# A helical minibinder against a RiboL-PSP-HEPN domain protein

The surface covered by this binder is mostly helical, with hydrophobic and aromatic side chains along its middle and charged ones around them. It belongs to a RiboL-PSP-HEPN domain-containing protein from Gammaproteobacteria, and an 80-residue minibinder lays two helices across it. All structures and binding effects described here are computed, and none is measured.

Target sequence: MSLLDDFIQFRDEKLKLAEDYDQAGSHEMAYVALWSVTEHTVKKVEEQRKTLELKARIIEWHQYFENEEEKKRPSPIKSFVCETKSIPQTRLIEKLLGSIPAISKLLQTSQKGISGKYRDKRNAIAHHAEKFKNESVYQDYKNTALAAIEELGIKLKEKEL

Starting binder: SDDDDSSLSDILDELEEAAEKAFKEVVKFIAPRRKKIKKLSSSGSKSGEKIEELEEEIKFAKKDFLELTAEILSILDSLQ

Predicted structure:
Amino acid sequence: MSLLDDFIQFRDEKLKLAEDYDQAGSHEMAYVALWSVTEHTVKKVEEQRKTLELKARIIEWHQYFENEEEKKRPSPIKSFVCETKSIPQTRLIEKLLGSIPAISKLLQTSQKGISGKYRDKRNAIAHHAEKFKNESVYQDYKNTALAAIEELGIKLKEKEL
Amino acid sequence: SDDDDSSLSDILDELEEAAEKAFKEVVKFIAPRRKKIKKLSSSGSKSGEKIEELEEEIKFAKKDFLELTAEILSILDSLQ
């Protein structure tokens, strides 16, 4: 199943679930359901990236041993060894999808001088059963999660993954 | 809520680590043997048997690496 097909299926399931939670009066569970679409899809993009990069790297190593032995040219062993360090998951996805303001806004973690309120709220709901203060606050958080879902869908369609 | 997805990412990290370790080890094994072959090649015919031994060691090390990473490629293909 393509990344786009997986996203559409998961999004539609969670949008329906979030609507059902809203009608049942559980804004907190609706928000977590919406948040899960972006989290799930970002993880799937990362997994595809890791798979494709590892395959490409192995192919380059096979060609290196075959070419060096067959053609006796100077070996660029240093270029193979210098290939990439582990990159934090959120930064890797940001690089793959580009700078998407709504996704970055939703996924920001709390750090010194950096707001992470949308992610902090999802964690507080999931781990501490925290509630939304009122409807206006919930709508801000809901709309932020929905904007991230929409932009992620646009980017997936443009990349034809 | 993300157990299956986390497990796959961990498997991919383990495969990457194994492949990188194997690559570093095979290069570390081959490099000194290539250097010794070059040194011996500038001497007389009495070095031919040692050169042949070193070349066979390099061949087996490359084969072991290629077989391991081919298994990893097969696993990666099955994930698609």

Initially, binder helix 1 runs past target E47, K50, L54 and R57 to W61 and F65. Helix 2 returns along target H62, I58, K55 and T51. Each mutant is compared with the template, the best design up to that point. Edits always refer to the binder.

## A19G, V27A and T69K

With A19G, V27A and T69K, predicted binding stays where it was. In helix 1, G19 nearly loses touch with target W61, while A27 settles against target F65. In helix 2, K69 preserves the threonine's hydrogen bond to target H62 and its contact with I58. Small losses and gains may cancel, and the template is unchanged.

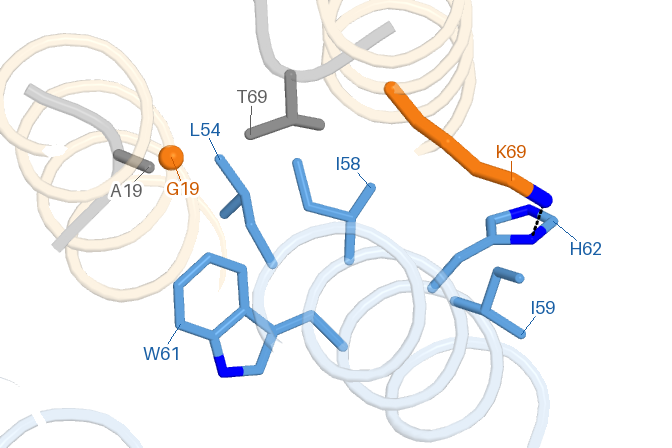
T69K and A19G near target I58, W61 and H62, with old side chains gray, new ones orange and target residues blue. Dashes in these pictures mark polar contacts in a single prediction; the description keeps to bonds found in a majority of the models.

## S9K

For the S9K mutant, predicted affinity stays level. The helix 1 serine hydrogen-bonds to target K50, whereas lysine puts a positive charge beside it. The expected repulsion has little effect, perhaps because both flexible side chains can turn toward water. S9 stays.

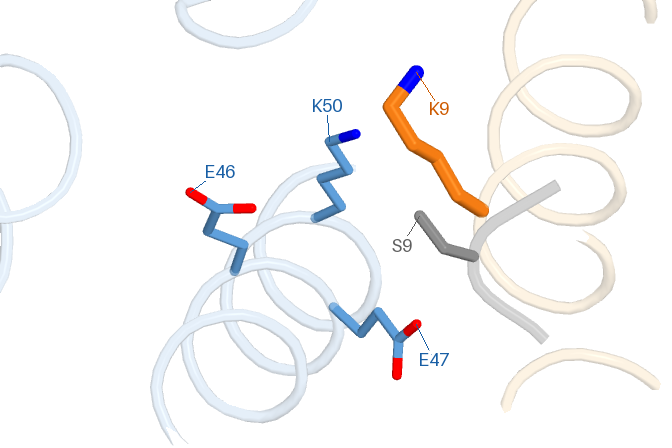
S9K beside target E47 and K50.

## L66F

Modelled binding with L66F improves. The helix 2 leucine rests on target H62; phenylalanine keeps that contact and also reaches target F65. Nearby, binder K62 gains a hydrogen bond to the backbone of target F65. The broad ring probably covers this aromatic patch more fully, and the mutant becomes the template.

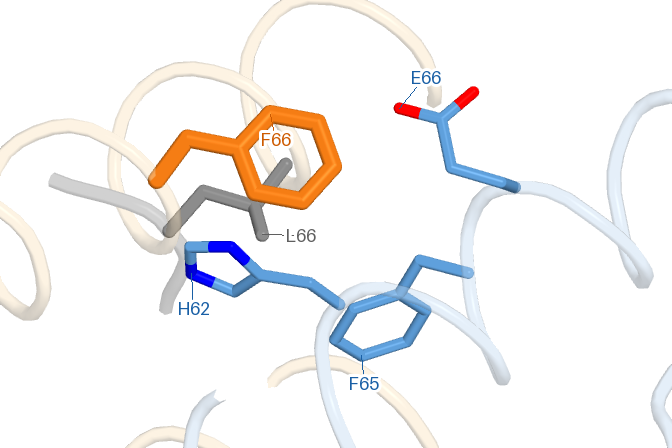
L66F with target H62, F65 and E66.

## L8I, S9N and R34K

Carrying L8I, S9N and R34K, the modelled complex appears as stable as the template. These helix 1 edits largely conserve the chemistry: I8 still lies against target E47, and N9 still hydrogen-bonds to target K50. K34 touches target E68 but lacks the arginine's salt bridge. None is carried forward.

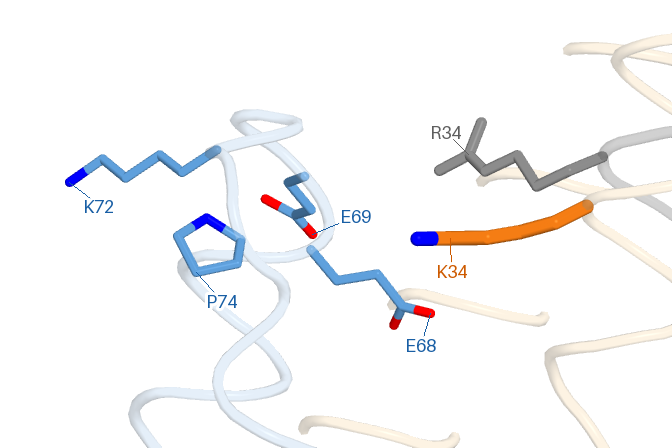
R34K near target E68 and E69.

## L12A, D13P and E16K

When it comes to L12A, D13P and E16K, predicted binding is about the same. Helix 1 gives up the packing of L12 on target E47 and K50, along with the salt bridges from D13 to target K50 and from E16 to target R57. The binder shifts, however, bringing A19 onto target I58 and F23 onto target F80 and V81. This hydrophobic contact may compensate. The template stands.

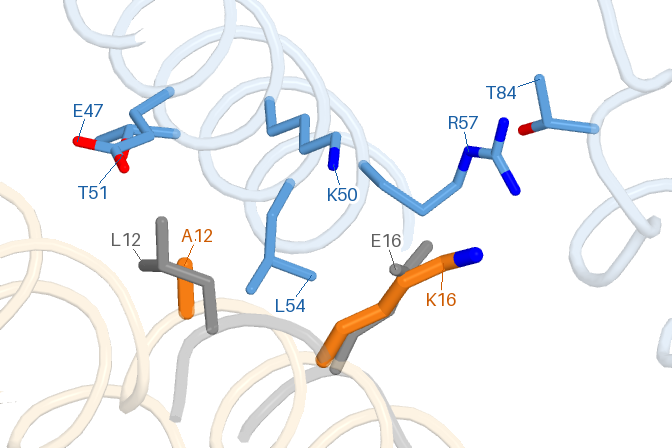
E16K and L12A near target E47, K50, L54 and R57.

## E20K, V26A and T69K

For E20K, V26A and T69K together, computed affinity falls sharply. K20 loses the glutamate's salt bridge to target R57, A26 offers target F65 a smaller side chain, and binder L73 leaves target I58. Since T69K was tolerated earlier, suspicion falls on the helix 1 edits, though neither is isolated. All are discarded.

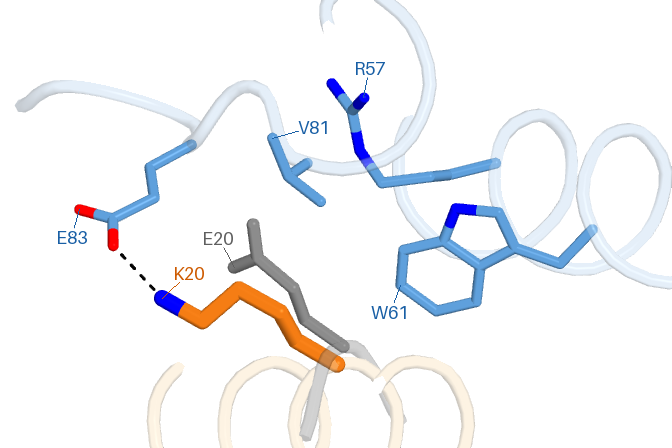
E20K beside target R57 and W61.

## L76F

Predicted binding with L76F holds. Near the end of helix 2, phenylalanine lies against target T51, L54 and K55, just as leucine does. The ring seems to fit without adding anything useful, and L76 remains.

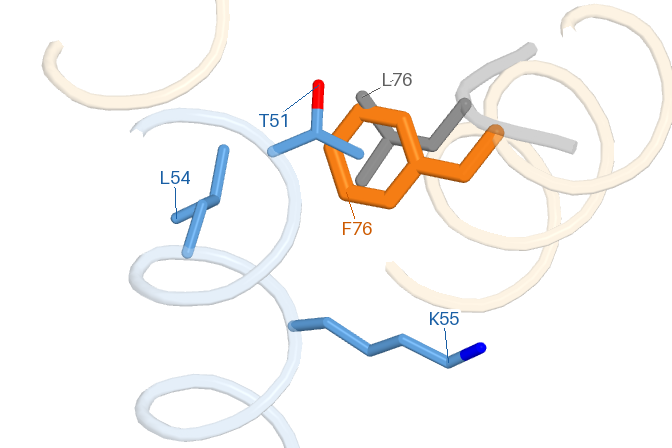
L76F with target T51, L54 and K55, the old binder superimposed on the new pose.

## F23L, K38R and Q80L

Carrying F23L, K38R and Q80L, the modelled complex appears more stable than the template. In helix 1, L23 keeps target W61, F65 and I77 but releases Y64, while R38 only grazes target K71. At the C-terminus, where glutamine made scant contact, L80 nestles against target T51 and L52, and its backbone hydrogen-bonds to target K159.

The binder also shifts, placing A19 on target I58 and pairing R34 with target E70. The new terminal packing is a plausible contributor, but the effects cannot be separated. All three edits enter the template.

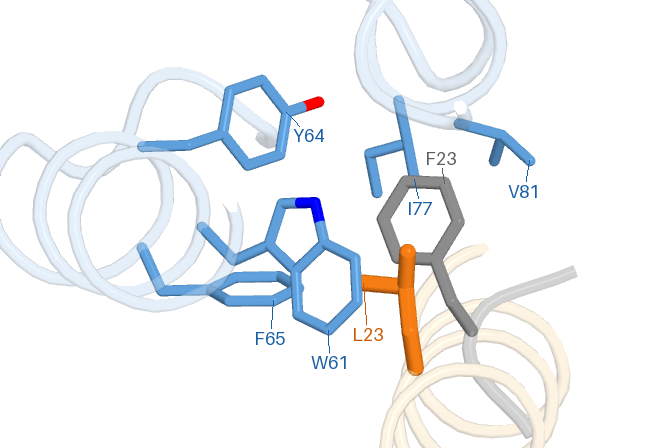
F23L among target W61, Y64, F65 and I77.

## L23Y, F65N and L80H

With L23Y, F65N and L80H, predicted binding gets much worse. Binder F65, in helix 2, lies against target W61 and F65, and asparagine all but abandons them. H80 loses target T51 and the backbone bond to K159. Y23 adds target I58, but the binder moves and D13 parts from target K50. More polar side chains probably suit these hydrophobic contacts poorly. The edits are dropped.

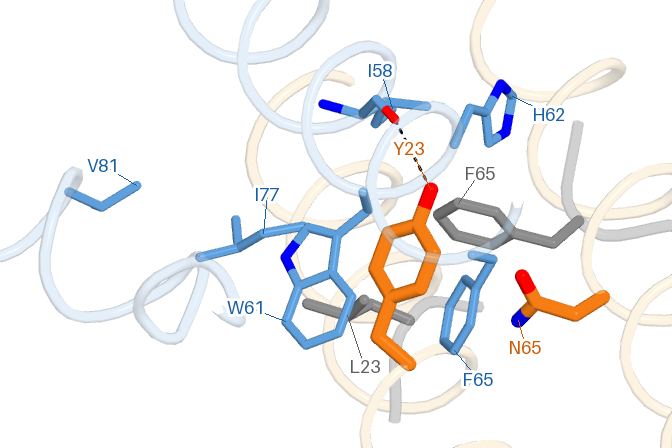
L23Y and F65N near target I58, W61, F65 and I77.

## D77S

For the D77S mutant, predicted affinity falls. The helix 2 aspartate forms a salt bridge with target K55, whereas serine offers only a neutral hydrogen bond. Charge pairing probably matters here, although salt bridges also rearrange around target E68 to E70. D77 stays.

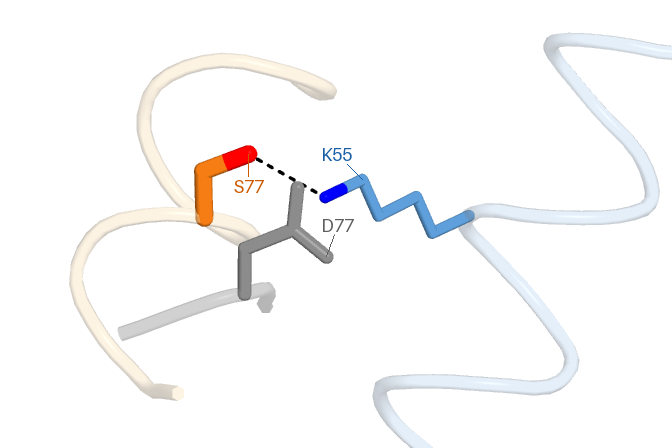
D77S facing target K55.

## A19G

Modelled binding with A19G alone worsens. In this template, the alanine methyl group touches target I58 and W61, and glycine leaves only a faint contact with W61. Glycine also tends to loosen helices. Its earlier tolerance suggests that the cost depends on the pose and accompanying edits. A19 is retained.

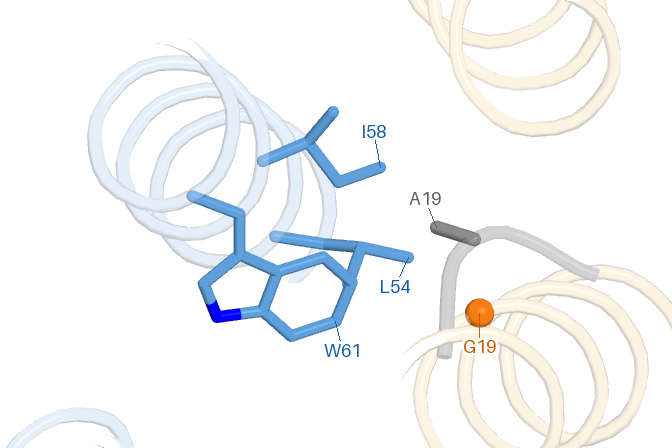
A19G near target L54, I58 and W61.

## D5A, A19G and R34Y

Carrying D5A, A19G and R34Y, the modelled complex appears about as stable as the template. A5 gives up only glancing contacts with target K43 and E47, and G19 again loses packing. Y34 trades a salt bridge with target E70 for a hydrogen bond and removes a positive charge near target K71. The companion edits apparently offset the glycine, but the template is unchanged.

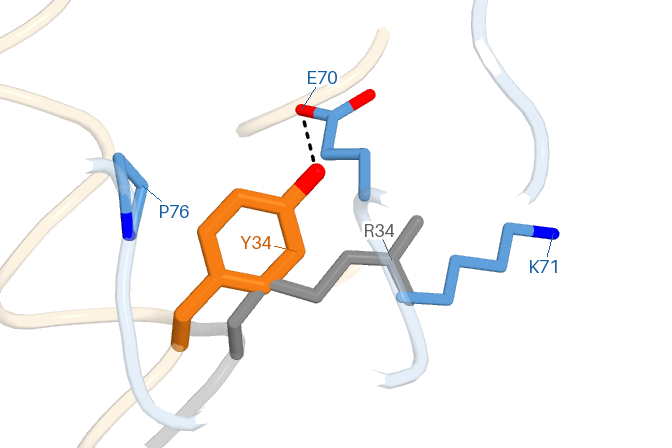
R34Y beside target E70 and K71.

## L76M

When it comes to L76M, predicted binding gets far worse. Methionine meets the same target residues as leucine, T51, L54 and K55, while distant binder L12 slips off target K50. A flexible chain may fit less snugly, but the contacts do not explain so large a loss. L76 stays.

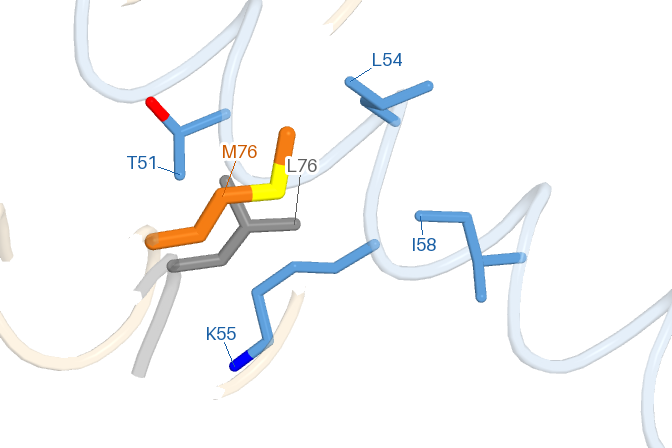
L76M with target T51, L54 and K55.

## T69I

For the T69I mutant, computed affinity falls. Isoleucine touches target I58 and H62 but cannot make the threonine's hydrogen bond to H62. The binder shifts, and helix 1 loses contacts with target E47 and K50. The missing bond is a plausible cause, since lysine preserved it when tolerated here. T69 remains.

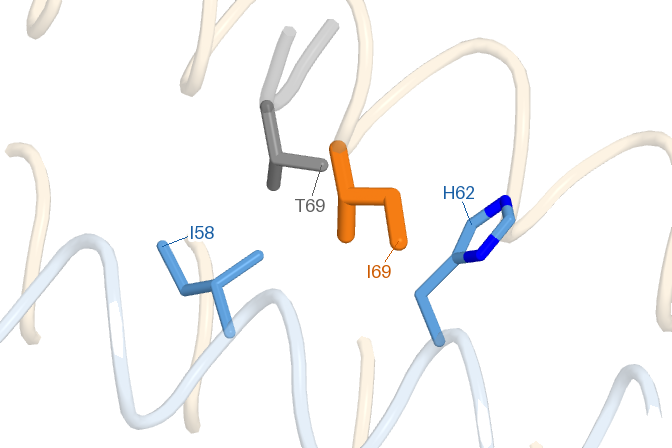
T69I beside target I58 and H62.

## L76Y

Predicted binding with L76Y worsens. Tyrosine also lies against target T51, L54 and K55, so the contacts offer no clear reason. Phenylalanine was tolerated on an earlier template, which hints that either the added hydroxyl or the changed pose is responsible. The edit is set aside.

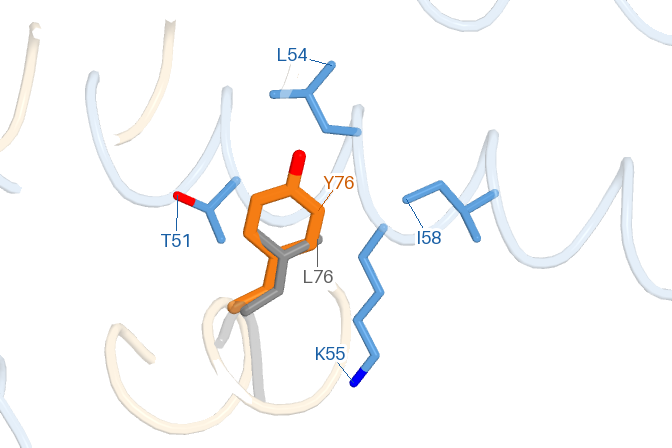
L76Y with target T51, L54 and K55.

## D5P, T69Y and D77F

Carrying D5P, T69Y and D77F, the modelled complex appears far less stable than the template. P5, like the aspartate, hardly engages the target. Y69 spreads over target I58, W61 and H62 but loses the hydrogen bond, F77 forfeits the salt bridge to target K55, and the binder shifts. Both polar losses echo earlier single edits, though their shares here are unknown. The template stands.

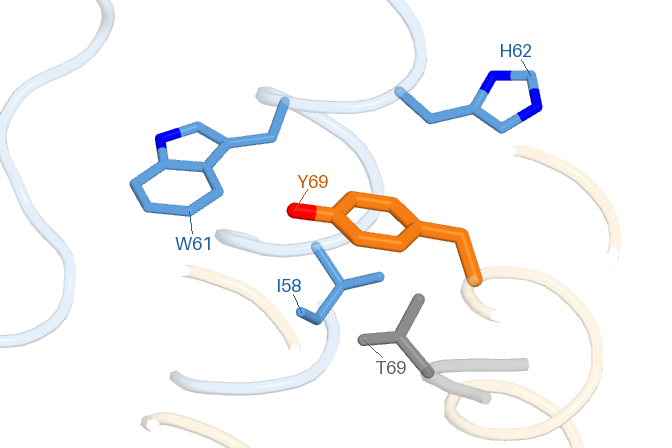
T69Y among target I58, W61 and H62.

## The resulting design

The best design combines F23L, K38R, L66F and Q80L. Its predicted binding is far better than that of the starting binder, and its interface is modelled with confidence.

Final binder: SDDDDSSLSDILDELEEAAEKALKEVVKFIAPRRKKIRKLSSSGSKSGEKIEELEEEIKFAKKDFFELTAEILSILDSLL

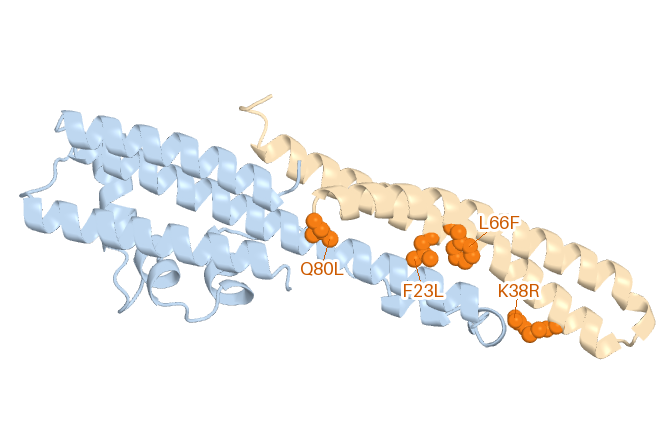
The whole final complex, with the target pale blue, the binder pale orange and side chains that differ from the start as orange spheres.

## What the target wants

The predictions favor hydrophobic cover over target I58, W61, H62 and F65. Binder F66 has the most direct support, alongside F65, L23 and the small methyl group of A19. Near target T51 to K55, they favor leucine at binder position 76 and, on the evidence of combined edits, at position 80.

They also favor specific polar partners: a hydrogen-bonding side chain such as threonine at binder position 69 for target H62, and aspartate at 77 for target K55. Acidic E20 opposite target R57 may help as well. Binder positions 5, 8, 9 and 34 appear more permissive, and even the contacts of positions 12, 13 and 16 can be exchanged for others.

The changes to avoid, according to these models, are hydrophobic replacements at binder positions 69 and 77, methionine or tyrosine at 76, uncompensated glycine at 19, and more polar side chains introduced together at 23, 65 and 80.